The target is a DUF7344 domain-containing protein from Haladaptataceae, possibly a single domain of it: MKTPNDQQTLSPDTVFDVLRNPRRQFVLAYLRQQNHPVTLTELARQTTAWEADVPVSEVDEESMKPVYTSLSHAQLPKLVDHGLLEYTSDDRRTVDTTGRMRILEADFDFTALVEPQRYYTE

The starting binder is a nanobody (VHH) of 118 residues: EVQLVESGGGLVQPGGSLRLSCTASGMISDLIFMGWYRQAPGNQRELAATILYNGAILYADSVKGRFTISRDKNTVYLQMNSLKPEDTAVYYCHLLEYENPDSHIDYWGQGTQVTVSS

Modelled complex:
């Protein structure tokens, strides 16, 4: 259990930093739906499918490589540093959500975050 | 290049209201956030309210229930009700544009002054 003070809330700057990357948005939304630890490989497969708008069964290994690299070296570490995820294996290949993730869920509808739409001025 | 034009600031008494607007012009390929930050004298710039591309809204705790953000195409509005002296700040329009999976571009307006004093 974290200390009950500031650790029970997320600052707006933290939320903004976390959510400014669509790949991180998807990872959080996906993990929330699973309610159990997920491997880095499965996260990469799901993220790749989401970005390409294809069924996960159609994801190939070449398209997964850059996503796996980004998740492993940039996106997951940032989410762990903010305390939203934790590694559940010593090799850092399995992650799960933390209690701070539930604080974010209480303030934000993550269902809306899994379907980015391009609504732009043109 | 995206350009942001703000309007609507001013002087108001405590308990009063103001409505800010910001219009984005130029080519925006992948908008992520569009909204408002504010900076009071001596403080760092902080988020006030913003809207994601899909319509989800994020408010700072200090303005929840008093400020309402909305978007109509390329214009974002901030309705500020029940204004307090601590809301006094320069309000900056902000737009975050997606560039690639690991990089994004921030755009800022010039700022509009909001002053709440009796």
């Amino acid at each position: 259990m974290k200390t009950p003070n500031d650790q029970q809330t997320l600052s707006p700057d933290t939320v903004f930093d976390v959510l400014r990357n669509p790949r991180r948005q998807f990872v959080l939304a996906y993990l929330r739906q699973q309610n159990h630890p997920v491997t880095l490989t499965e996260l990469a497969r799901q993220t790749t499918a989401w970005e390409a708008d294809v069924p996960v069964s159609e994801v190939d290994e070449e398209s997964m490589k850059p996503v796996y690299t980004s998740l492993s070296h940039a996106q997951l570490p940032k989410l762990v540093d903010h305390g939203l995820l934790e590694y559940t294996s010593d090799d850092r290949r399995t992650v799960d959500t933390t209690g701070r993730m539930r604080i974010l869920e209480a303030d934000f509808d993550f269902t809306a975050l899994v379907e980015p739409q391009r609504y732009y001025t043109e | 290049e995206v350009q942001l034009v703000e309007s609507g600031g001013g002087l108001v008494q405590p308990g009063g209201s103001l409505r800010l607007s910001c219009t984005a012009s130029g080519m925006i390929s992948d908008l992520i956030f569009m909204g408002w930050y504010r900076q009071a004298p001596g403080n760092q710039r902080e988020l006030a309210a913003t809207i994601l591309y899909n319509g989800a809204i994020l408010y700072a705790d200090s303005v929840k229930g008093r400020f309402t953000i909305s978007r109509d195409k390329n214009t974002v509005y901030l309705q500020m009700n029940s204004l307090k002296p601590e809301d006094t700040a320069v309000y900056y329009c902000h737009l975050l544009e997606y560039e690639n999976p690991d990089s994004h571009i921030d755009y800022w307006g010039q700022g509009t002054q909001v002053t709440v004093s009796s």

The site on the target includes a mostly helical stretch from Pro12 to Gln25, which mixes hydrophobic side chains with arginines, and a helix and loop segment from Phe108 to Tyr120. Numbering is sequential along each chain and follows no antibody scheme. Every structure and effect described here comes from computational prediction, not measurement.

## Mutant 1: I32V/H104E

The changes shorten Ile32 in the binder's CDR1 and make His104 in CDR3 acidic. Their original contacts are unknown, since the starting design cannot be placed reliably on the target.

The mutant ranks better and becomes the running best. Glu104 forms a salt bridge with target Arg20, while Val32 only grazes target Tyr119. Charge pairing is the likelier cause, although neither change is tested alone.

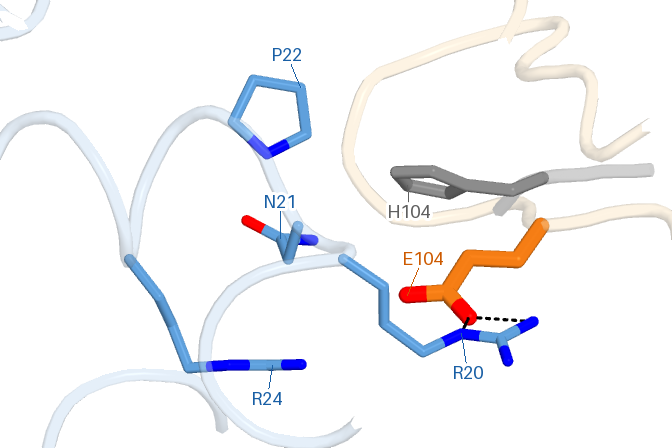
H104E near target Arg20, Asn21, Pro22 and Arg24, with the old side chain gray, the new one orange and target residues blue. Only one of the repeated predictions is pictured each time, with dashes for its possible hydrogen bonds; the description keeps to bonds found in a majority of the models.

## Mutant 2: F33D/L96D

Aspartate replaces both Phe33, which lightly touches target Arg20, Pro22 and Gln25, and Leu96, which rests against Arg20.

The pair is predicted to impair binding severely and is dropped. No reliable complex emerges. Despite the nearby arginine, these positions may be too enclosed for carboxylates, which are costly to strip of water.

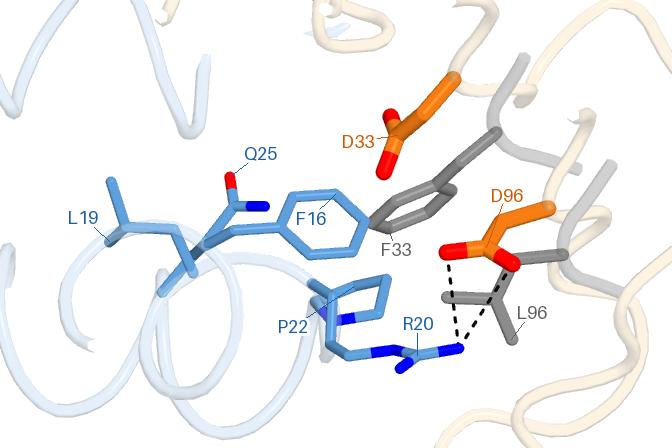
F33D/L96D with target Phe16, Leu19, Arg20, Pro22 and Gln25.

## Mutant 3: Y53W/P101H/D106A

Binder Tyr53, in CDR2, lies against target Pro22, Gln25 and Trp50. In CDR3, Pro101 meets target Arg23 and makes a backbone hydrogen bond to Asn21, while binder Asp106 pairs with target Arg20.

This combination ranks worse and is set aside. Trp53 and His101 keep only some of those contacts, and Ala106 has none. Losing the salt bridge plausibly outweighs the packing gained by binder Phe33 and Leu96.

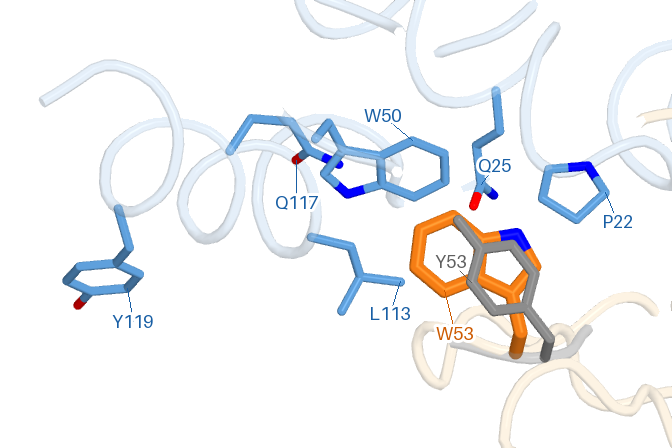
Y53W among target residues including Pro22, Gln25 and Trp50.

## Mutant 4: N54S/A56I

Both changes fall in CDR2. Asn54 hydrogen-bonds to the backbone of target Ala112 and leans on Leu113; binder Ala56 just reaches target Phe108.

The changes are predicted to be harmless but bring no gain, so neither is kept. Ile56 finds target Phe110, while Ser54 lacks the hydrogen bond and binder Leu52 leaves target Phe108. Gains and losses appear to cancel.

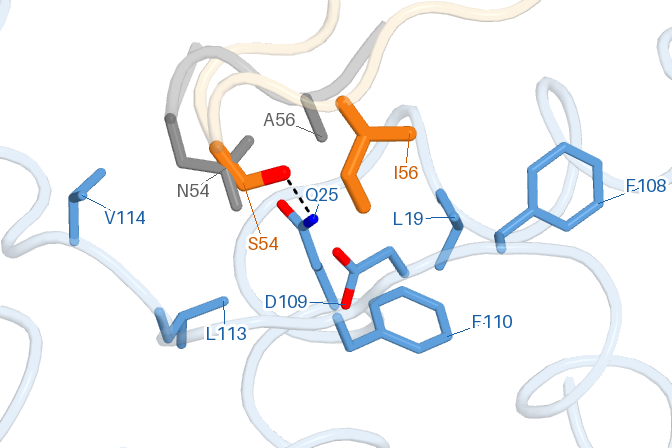
N54S/A56I beside target Phe108, Phe110, Leu113 and Val114.

## Mutant 5: Y53S/N54G/L96V

Three binder side chains shrink: Tyr53, on target Pro22, Gln25 and Trp50; Asn54, on target Ala112 and Leu113; and Leu96, on target Arg20.

The ranking hardly moves, and the running best stands. Ser53 hydrogen-bonds to target Gln25, whereas Gly54 and Val96 make only glancing contacts. New packing by binder Leu31 and Ala56 may compensate.

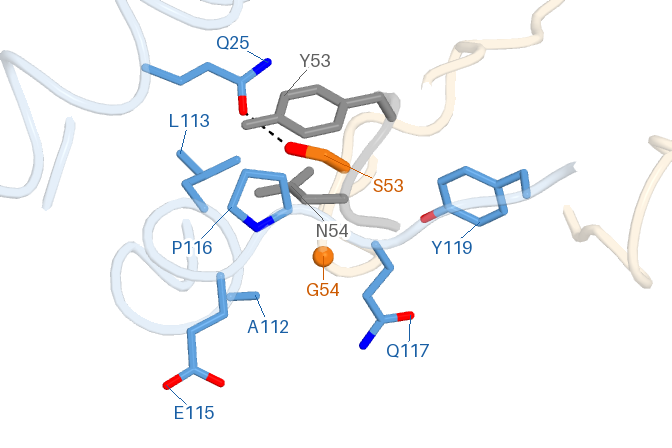
Y53S/N54G with target Gln25, Ala112, Leu113, Glu115 and their neighbours.

## Mutant 6: F33R/L58F

Arginine replaces Phe33, close to target Arg20. Phenylalanine replaces CDR2 Leu58, which sits on target Val15 and Phe16.

The mutant ranks far worse and is discarded, with no dependable binding geometry. A positive charge beside Arg20 could be repelled, or the larger ring could crowd Phe16; the two effects cannot be separated.

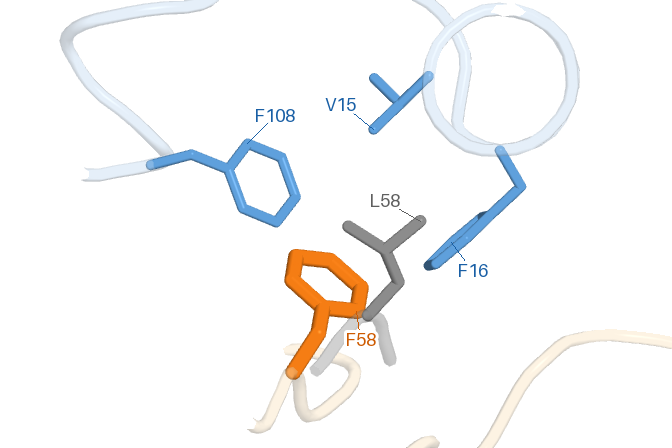
L58F against target Val15, Phe16 and Phe108.

## Mutant 7: L52N/Y53S

Two CDR2 neighbours become small and polar. Leu52 contacts target Phe16, Leu19 and Phe108, and Tyr53 covers target Pro22, Gln25 and Trp50.

Together the changes are predicted to improve binding, and both are carried forward. The binder shifts, bringing its Phe33 onto target Leu113 and its Ala56 onto target Ala112 and Leu113. Asn52 only brushes those two residues and Ser53 has no stable partner, so the benefit probably comes from the new seating.

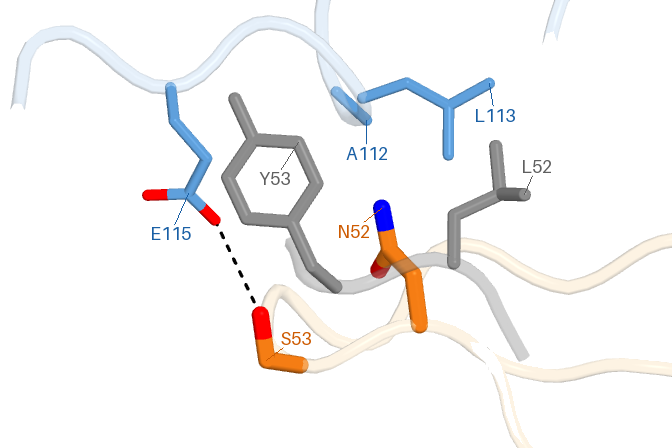
L52N/Y53S near target Ala112, Leu113 and Glu115, with the old binder laid onto the new pose.

## Mutant 8: F33M

Binder Phe33 now lies against target Phe16 and Leu113. Methionine keeps the position hydrophobic but removes the ring.

This single change is predicted to be very harmful, and Phe33 stays. The binder can no longer be placed with confidence. Hydrophobicity alone seems insufficient: the flat, rigid ring may provide a fit that a flexible chain cannot.

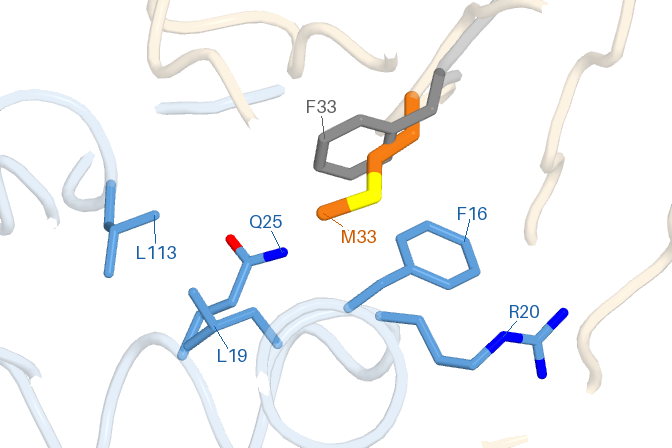
F33M surrounded by target Phe16, Leu19, Arg20, Gln25 and Leu113.

## Mutant 9: L31I/P101Y

Leu31 in CDR1 rests on target Arg118 and Tyr119, and Pro101 in CDR3 engages target Asn21 and Arg23.

With isoleucine and tyrosine in their places, the design ranks worse and is not kept. Tyr101 adds contacts with target Pro22, Trp50 and Glu51, but Ile31 disengages. Binder Phe33 also loses target Leu113, and binder Tyr98 loses target Arg20. The new contacts apparently fail to repay these losses.

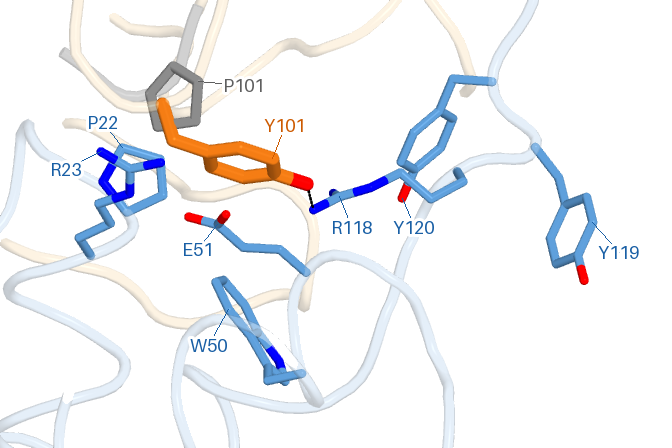
P101Y with nearby target residues including Pro22, Arg23, Trp50 and Glu51.

## Mutant 10: F33R/N54E/N100W

The changes affect Phe33, on target Phe16 and Leu113; Asn54, hydrogen-bonded to target Ala112 and Glu115; and CDR3 Asn100, which has no lasting contact.

Binding is predicted to be greatly impaired, and all three are dropped. There is no trustworthy complex to inspect. Given mutant 8, removal of the Phe33 ring could be explanation enough.

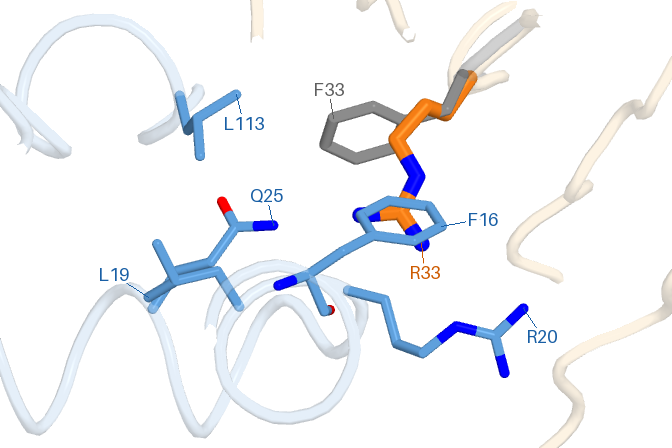
F33R laid onto the earlier design's pose, near target Phe16, Arg20 and Leu113.

## Mutant 11: L31Y/L96D

Two binder leucines change: Leu31, against target Arg118 and Tyr119, and Leu96, against target Phe16 and Arg20.

Ranking far worse, the mutant is rejected. As with the earlier mutant containing L96D, the complex is left undefined. This suggests that a charge suits the surface beside Phe16 poorly, though Tyr31 may contribute.

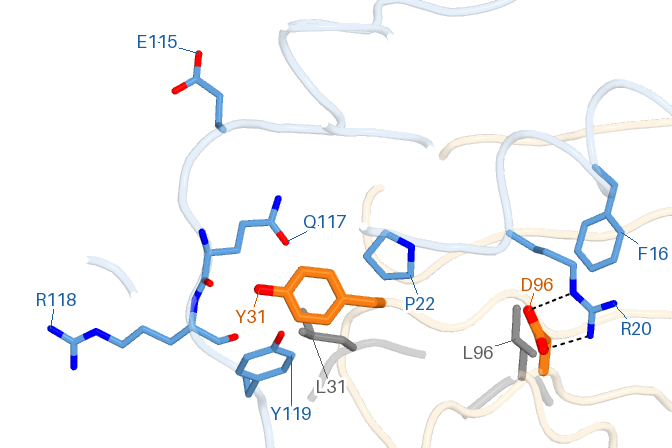
L31Y/L96D with target residues including Phe16, Arg20, Arg118 and Tyr119.

## Mutant 12: I28T/L58I/S103G

Neither Ile28 in CDR1 nor Ser103 in CDR3 touches the target consistently. Binder Leu58 contacts target Pro12, Val15, Phe16 and Phe108.

The set is predicted to be helpful and gives a new running best. Ile58 meets target Pro12, Phe16 and Leu113, framework Tyr37 reaches Phe16, and binder Asn52 hydrogen-bonds to the backbone of target Ala112. Isoleucine's different branching may refine the fit, but Thr28 and Gly103, still without partners, could act through loop shape.

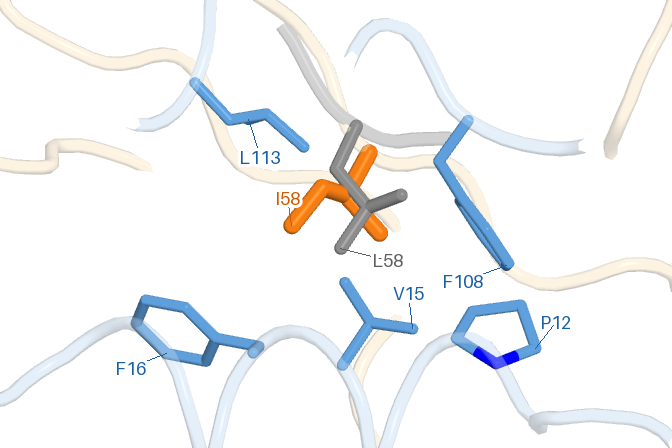
L58I among target Pro12, Val15, Phe16, Phe108 and Leu113.

## Mutant 13: P101F/E104H

In CDR3, Pro101 lies against target Arg23 and Glu51. Binder Glu104 has a salt bridge to target Arg20 and a hydrogen bond to Asn21.

The result ranks worse, leaving the running best unchanged. Phe101 reaches target Trp50 and Glu51 and makes a backbone hydrogen bond with Arg23. His104 still touches Arg20 but loses both polar links, which supports, without proving, the value of an acid here.

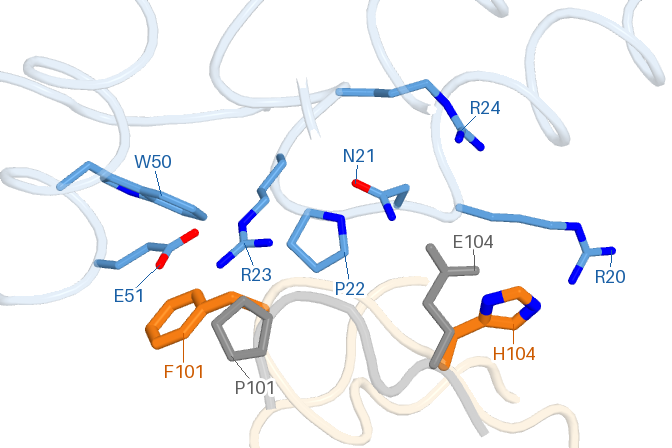
P101F/E104H with target Arg20 through Arg24, Trp50 and Glu51.

## Mutant 14: A56G

This change removes the methyl group of CDR2 Ala56, a residue that sits against target Ala112 and Leu113.

It is predicted to improve binding and is retained. Gly56 itself makes little contact, but binder Leu31 gains packing with target Pro116 and Arg118, and binder Asn52 with target Glu115. Glycine's small size or backbone freedom may let the surrounding loops settle closer.

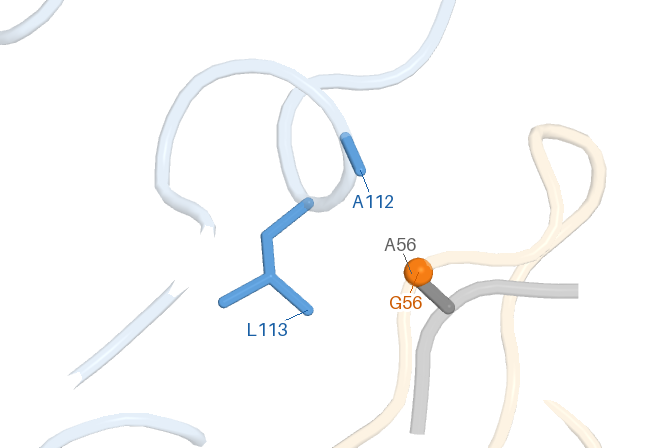
A56G opposite target Ala112 and Leu113.

## Mutant 15: V32L/L96V/N100S

Binder Val32 skims target Glu115, binder Leu96 presses on target Phe16 and Arg20, and binder Asn100 has no regular partner.

The changes are predicted to be harmful and are not adopted. Val96 scarcely reaches either residue, Leu32 and Ser100 make no stable contact, and binder Leu31 loses target Pro116 and Arg118, although binder Phe33 and Ile58 gain packing. L96V was tolerated in mutant 5, so any cost of shortening probably depends on the pose or the accompanying changes.

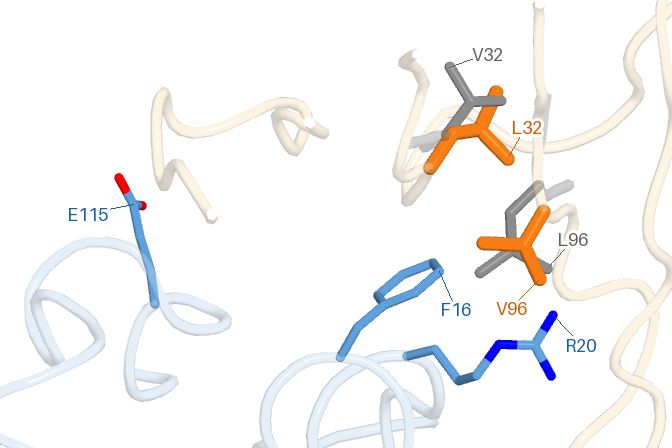
V32L/L96V with target Phe16, Arg20 and Glu115.

## Mutant 16: D30P/P101Y

Proline replaces CDR1 Asp30, which has no persistent contact. Tyrosine replaces Pro101, next to target Asn21, Arg23 and Glu51.

The mutant ranks about level with the running best, which is kept. Pro30 remains unengaged, and Tyr101 spreads over target Trp50, Glu51, Arg118 and Tyr119. Binder Glu104 gains a salt bridge to target Arg24, but binder Leu31 and Asn52 lose contacts, suggesting an even trade.

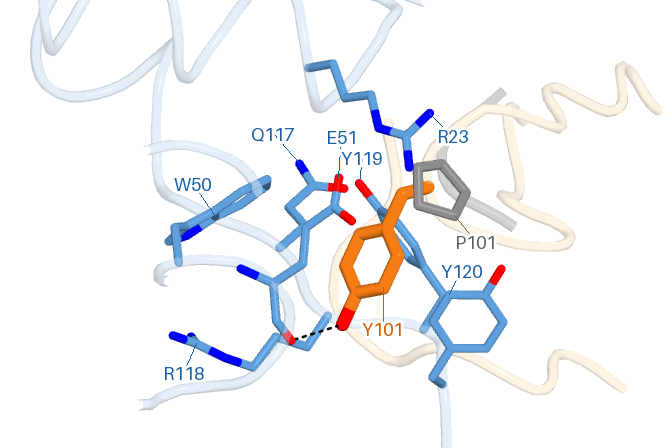
P101Y near target Arg23, Trp50, Glu51 and Gln117 through Tyr120.

## What the target favors

The overall best is mutant 14, which carries I28T/I32V/L52N/Y53S/A56G/L58I/S103G/H104E. It ranks far better than the start and has a confidently predicted interface.

Its sequence is: EVQLVESGGGLVQPGGSLRLSCTASGMTSDLVFMGWYRQAPGNQRELAATINSNGGIIYADSVKGRFTISRDKNTVYLQMNSLKPEDTAVYYCHLLEYENPDGEIDYWGQGTQVTVSS

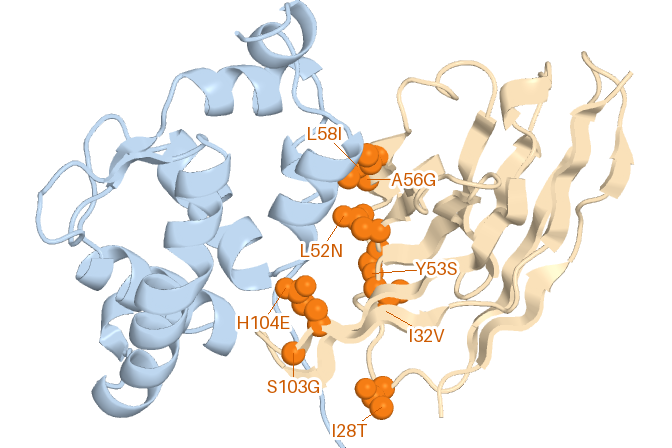
The final complex, with the target pale blue, the binder pale orange and side chains that differ from the start as orange spheres.

The predictions favor a largely nonpolar cradle for target Phe16, built from binder Phe33, Tyr37, Leu47, Thr50, Ile58, His94 and Leu96. The clearest preference is phenylalanine at 33, with leucine the safest choice at 96.

Beside this cradle, they favor CDR3 acids facing the arginines: Glu104 and Asp106 for target Arg20, and Asp102 for target Arg23. Binder Tyr98 also holds Arg20, though neither it nor Asp102 is varied. Along target Ala112 to Glu115, small or polar CDR2 residues do well, with Asn52, Ser53 and Asn54 supplying hydrogen bonds and Gly56 apparently making room. Binder Leu31 covers the adjoining target Pro116, Arg118 and Tyr119.

The predictions argue against replacing Phe33, placing an acid at 96 or removing the acids at 104 and 106, although only the first is tested in isolation. Larger rings at 101 can add contacts, but no mutant carrying one ranks better.